The target is an Asp23/Gls24 family envelope stress response protein from Actinomycetota.

Target sequence: MADVVQGTVTIANDVLCDIAGFVALECYGVVGMASPSLRDGVAQLLSRDKLRKGVAVTNVDERKIQVGLYIVIEHGTNLAEVSRNLTDRVKYALTHDADVQVASVDVHVQGIKVRK

Starting minibinder: SRVLAKKRVELPNDRSVTFYLWEHDGELYLSAEPDQPATAAQYNAAMAEYYDRQIAELKEIAANQ

Backbone model:
Amino acid sequence: MADVVQGTVTIANDVLCDIAGFVALECYGVVGMASPSLRDGVAQLLSRDKLRKGVAVTNVDERKIQVGLYIVIEHGTNLAEVSRNLTDRVKYALTHDADVQVASVDVHVQGIKVRK
Amino acid sequence: SRVLAKKRVELPNDRSVTFYLWEHDGELYLSAEPDQPATAAQYNAAMAEYYDRQIAELKEIAANQ
């Protein structure tokens, strides 16, 4: 333990939330992010500049996190497959782009965009 | 956002979920609100099991208003 890295950059949780939010929108079947609570039964869809509000990051320890994602999916998609792909994509991005360990990703389907 | 129709669905053990059909920017959406706090797994299961039926019924309710 002789090497101490000076100037190490710590990634703020807000940045982690932004990474997760943008990656989630790229996933097949995900049509939007939403706030964690419904308002009078309606999901609060988030604009692209507020995606982090649909992501909850909790530190388990200094380099390990738990992630909650609040999404709206497209009708006709398989929820389990969307959730698995979303989990894999977000975990990969946070691990490799932000150098954090991801203990879990919890997916919350706040709504479904309906086809005709 | 505008709510077009809603319907309460009774579940086992004195639980219920209210489904909402709502409109935002010309698009239709379904959401579900349980009467008691639910885990992500419980909420997602209700959505997966009931959403097709509830969409169809809610569209009919909205059309009759």

Every structure and outcome here is a computed prediction, with no binding measurements behind it.

## Positions 10 and 43

Problem: What happens when the binder takes E to D at position 10 and Y to I at position 43?

Solution: The variant scores above the start, and both edits are kept. On the binder's helix, Y43 rests against target V109 and hydrogen bonds to its backbone, whereas I43 only grazes it. Position 10 has no lasting contact either way, so the contacts leave the gain unexplained.

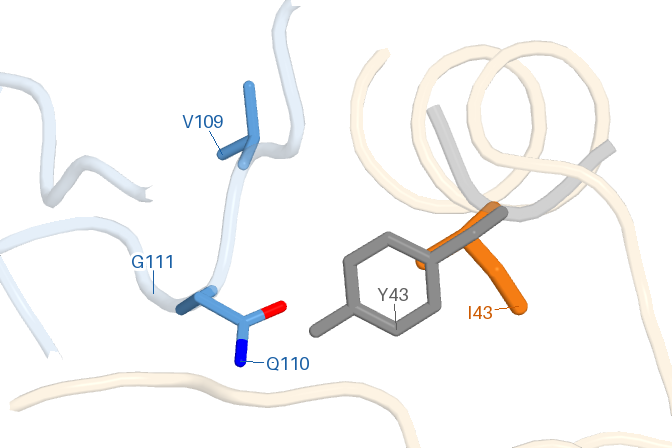
Y (gray) to I (orange) at position 43, with target V109, Q110 and G111 in blue. Dashes in these pictures mark polar contacts in a single prediction; the discussion ignores those that don't recur across predictions.

## Positions 43 and 54

Problem: How do two helix edits fare, I to K at position 43 and Q to M at position 54?

Solution: The modelled interaction gets stronger, and both carry forward. Lysine, long and polar at its tip, reaches a hydrogen bond with target Q110. Binder M47 and I55 also pick up target L79 and H75, respectively. Position 54 stays off the interface, making K43 the likelier contributor, though neither edit is tested alone.

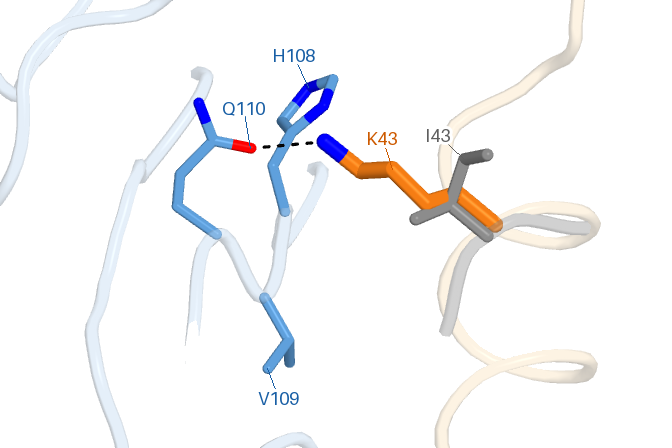
I to K at position 43, beside target H108, V109 and Q110.

## Position 51

Problem: What does Y to S at position 51 do?

Solution: It is predicted to be advantageous and joins the best design so far. The tyrosine extends from the helix onto target H75 and I112, which serine hardly reaches. The ring is apparently dispensable, but the contacts do not show why removing it helps.

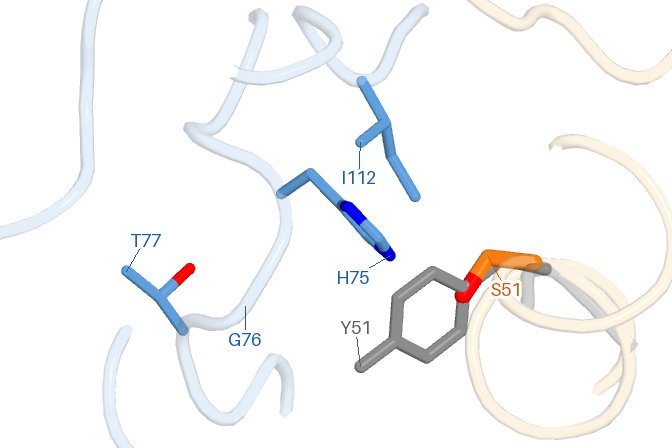
Y to S at position 51, near target H75 and I112.

## Position 31

Problem: Does S to T at position 31 matter?

Solution: The variant scores level with the best design so far and is set aside. Both residues offer a hydroxyl from the binder's third strand and hydrogen bond to the backbone of target G41. The bulkier threonine also touches target L38, without evident benefit.

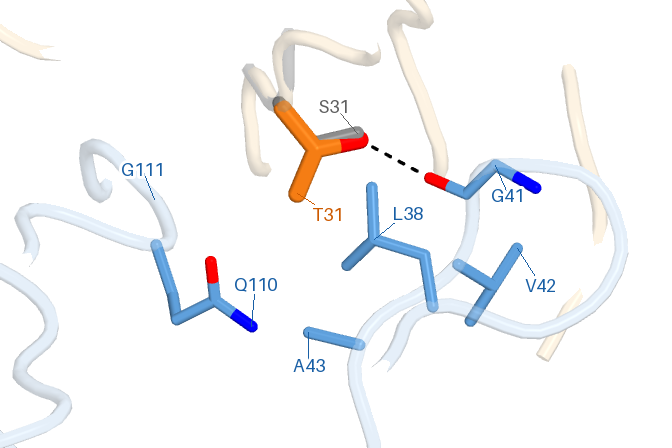
S to T at position 31, with target L38 and G41.

## Position 28

Problem: What about L to V at position 28?

Solution: The edit is predicted to be tolerated but is not adopted. Like leucine, valine on the third strand lies against target V114 and shares a backbone hydrogen bond with it.

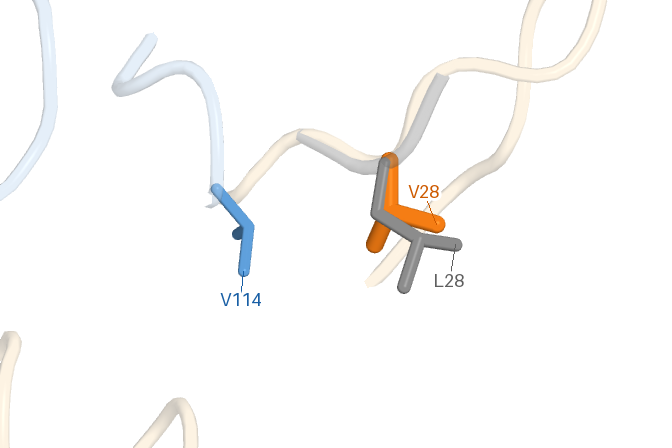
L to V at position 28, next to target V114.

## Positions 24 and 48

Problem: What follows from H to A at position 24 and A to D at position 48?

Solution: The modelled interaction holds steady, and neither is kept. On the second strand, alanine gives up histidine's contact with target L45. On the helix, aspartate meets target L79 as alanine did, despite its charge.

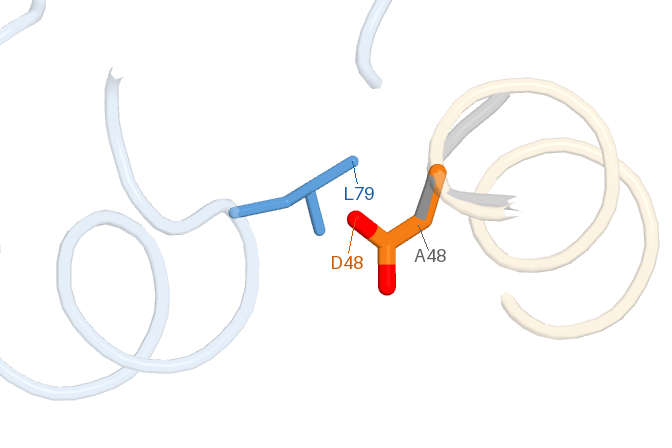
A to D at position 48, beside target L79.

## Positions 20 and 28

Problem: How does the binder respond to Y to H at position 20 and L to E at position 28?

Solution: It scores about the same, so the edits are dropped. The smaller ring still rests on target G41, and glutamate preserves both the packing and the backbone bond with target V114.

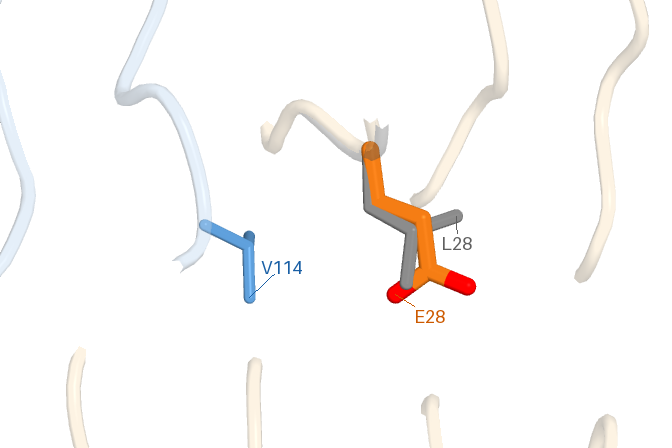
L to E at position 28, against target V114.

## Positions 28 and 33

Problem: What comes of L to P at position 28 with E to R at position 33?

Solution: The pair is predicted to be tolerated, though it is not retained. Proline adds a contact with target K116 and keeps the backbone bond to target V114, presumably through its carbonyl, since it has no amide hydrogen. Binder position 33 touches target L38 with either charge.

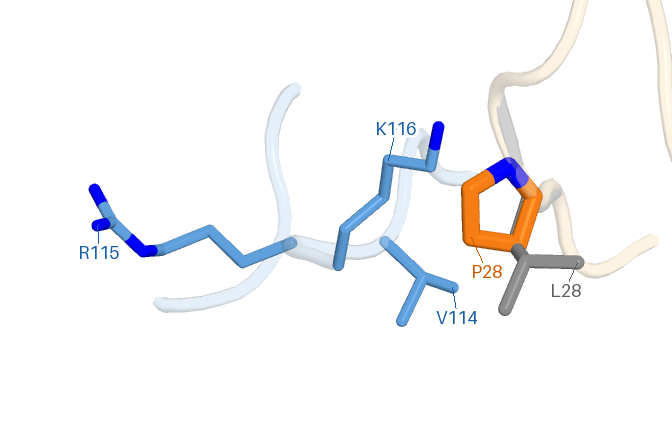
L to P at position 28, alongside target V114, R115 and K116.

## Positions 44 and 47

Problem: What if the helix takes N to V at position 44 and M to E at position 47?

Solution: The modelled interaction gets much weaker, and both are discarded. Valine still touches target L79 and V109 but cannot make asparagine's hydrogen bonds to the target backbone at V107 and V109. Glutamate loses methionine's contacts with target L79 and I112, leaving a charge against hydrophobic V109. Either edit could be responsible.

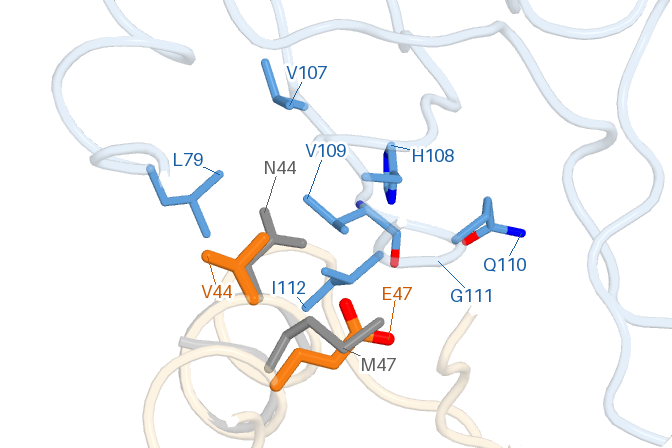
N to V at position 44 and M to E at position 47, among target L79, V107, V109 and I112.

## Position 24

Problem: Does H to M at position 24 make a difference?

Solution: The variant scores on a par with the best design so far, which stays. Methionine takes over histidine's contact with target L45, while binder W22 loses its own.

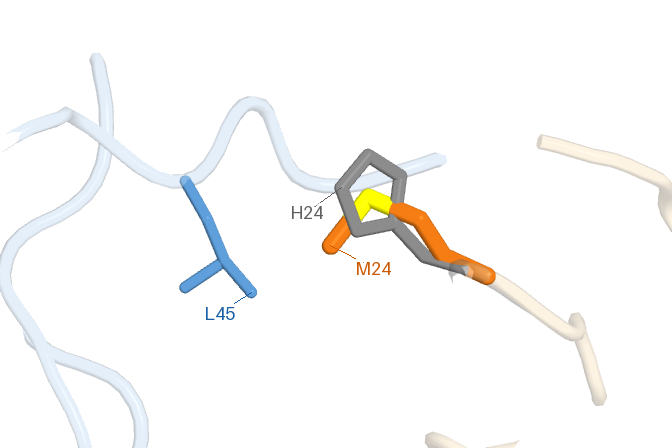
H to M at position 24, near target L45.

## Positions 30 and 43

Problem: What is the effect of L to R at position 30 and K to E at position 43?

Solution: The pair is predicted to be severely damaging and is rejected. Arginine keeps the third strand's backbone bond to target I112 but brings a charged side chain against target I112 and V114, probably a poor match for their hydrophobic surface. Position 43 switches its hydrogen bond from target Q110 to H108, which may also contribute.

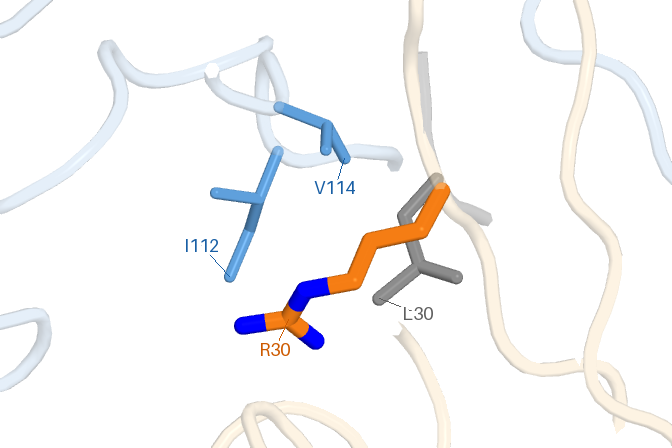
L to R at position 30, with target I112 and V114.

## Position 44

Problem: How does N to W at position 44 fare?

Solution: It scores below the best design so far and is dropped. The large ring adds contacts with target I73 and S83, but the hydrogen bonds to the target backbone disappear, and binder M47 and A48 lose target L79. Valine forfeits the same bonds, suggesting that they matter more here than extra bulk.

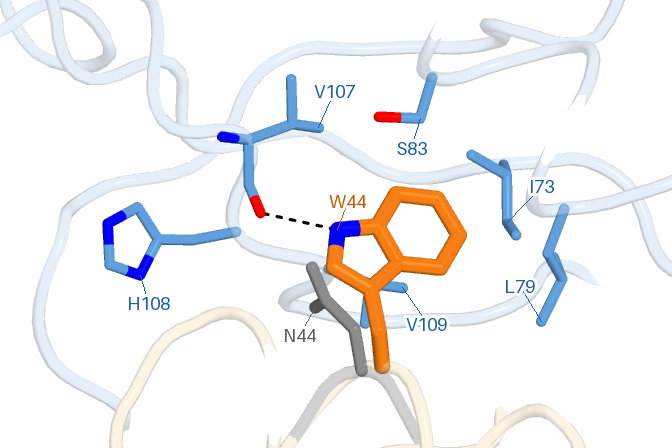
N to W at position 44, amid target I73, L79, S83 and V109.

## Positions 20 and 28 revisited

Problem: What do Y to A at position 20 and L to F at position 28 bring?

Solution: The modelled interaction is essentially unchanged, and neither carries forward. Alanine only brushes target G41, so the tyrosine ring seems optional. Phenylalanine engages target V114 much as leucine does.

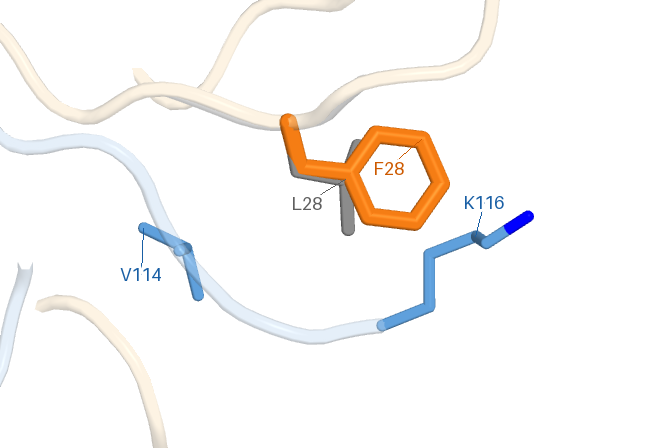
L to F at position 28, near target V114 and K116.

## Position 27

Problem: What happens with E to D at position 27?

Solution: The edit is predicted to be tolerated and is left out. The shorter acid stays against target K113 and forms a salt bridge with it. Meanwhile binder M47 loses target L79 and V109, perhaps offsetting any gain.

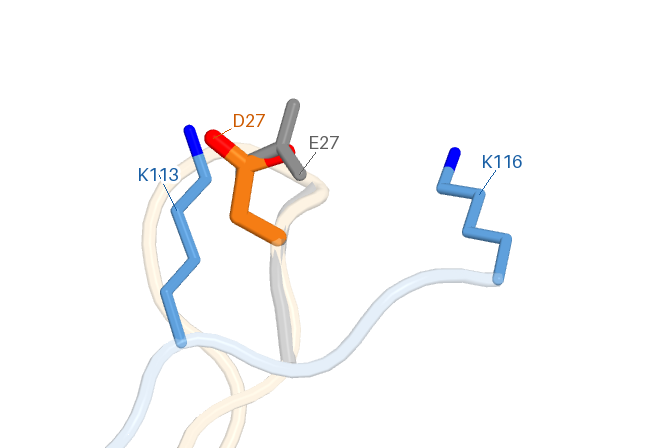
E to D at position 27, beside target K113 and K116.

## Positions 28 and 30

Problem: How do L to F at position 28 and L to K at position 30 combine?

Solution: The variant scores far below the best design so far and is discarded. Both backbone bonds survive, but lysine now presses on target I112 and V114, while binder F28 loses the packing against V114. Since F28 is tolerated in another pairing, and lysine echoes arginine, the charge at position 30 is the likelier cause.

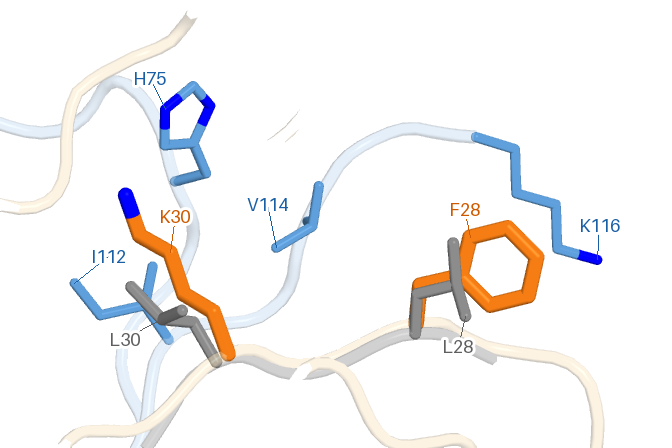
L to K at position 30 and L to F at position 28, with target H75, I112 and V114.

## Positions 29 and 52

Problem: What results from Y to A at position 29 and D to Q at position 52?

Solution: The modelled interaction gets weaker, so neither stays. Binder Y29 spans target L45, V72 and K113, a surface too broad for alanine, and binder W22 and H24 also lose L45. Glutamine gives up aspartate's hydrogen bond to target H75. The two effects cannot be separated.

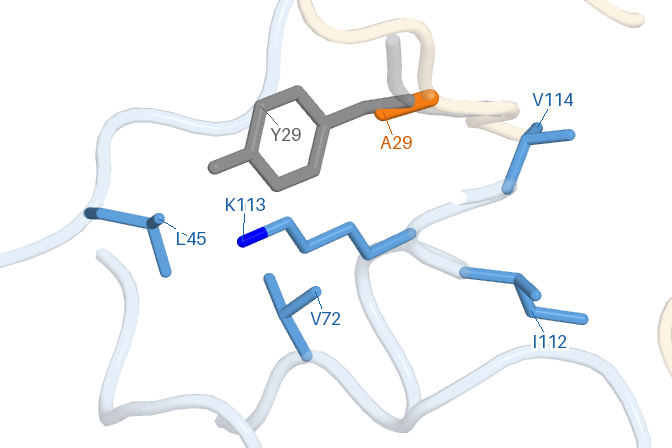
Y to A at position 29, facing target L45, V72 and K113.

## Positions 24 and 28

Problem: Where do H to V at position 24 and L to D at position 28 lead?

Solution: The variant scores about even and is not kept. Valine largely withdraws from target L45, while aspartate maintains leucine's packing and backbone bond with target V114.

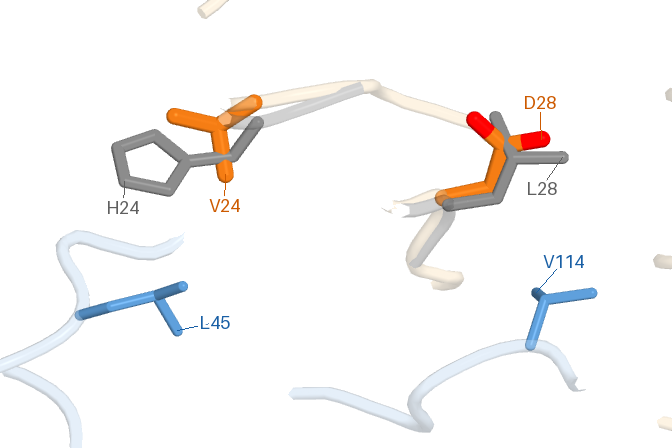
L to D at position 28 and H to V at position 24, with target V114 and L45.

## What the predictions favor

The best design overall is the third variant, which scores far above the start and carries D10, K43, S51 and M54.

Final sequence: SRVLAKKRVDLPNDRSVTFYLWEHDGELYLSAEPDQPATAAQKNAAMAEYSDRMIAELKEIAANQ

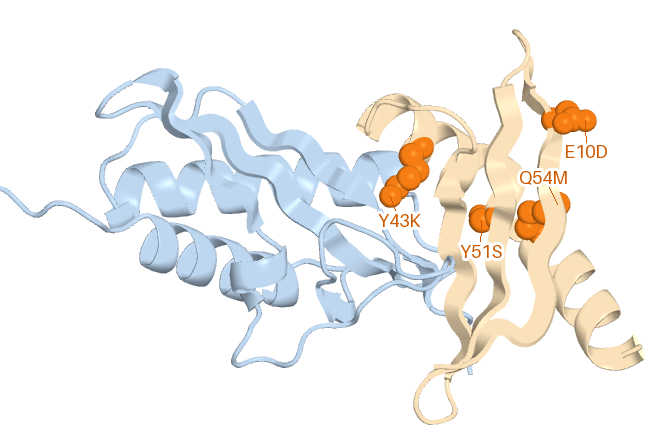
The final complex, with the target pale blue, the binder pale orange and side chains that differ from the start as orange spheres.

The predictions favor a binder strand whose backbone pairs with target V114 and I112 through positions 28 and 30. Position 28 accepts aliphatic, aromatic and acidic residues, even proline, whereas position 30 appears to prefer leucine to a positive charge. Nearby, the broad ring of binder Y29 looks worth keeping, while positions 20 and 24 are permissive.

On the binder's helix, the favored set is N44 bonding to the target backbone, hydrophobic M47 against target L79, V109 and I112, K43 reaching target Q110, a small serine at 51, and possibly D52 bonding to target H75. Of these, only positions 44 and 51 are tested by single edits. The predictions argue against sacrificing the hydrogen bonds of binder N44 and, less directly, against putting charge on the target's hydrophobic surface from binder positions 30 and 47.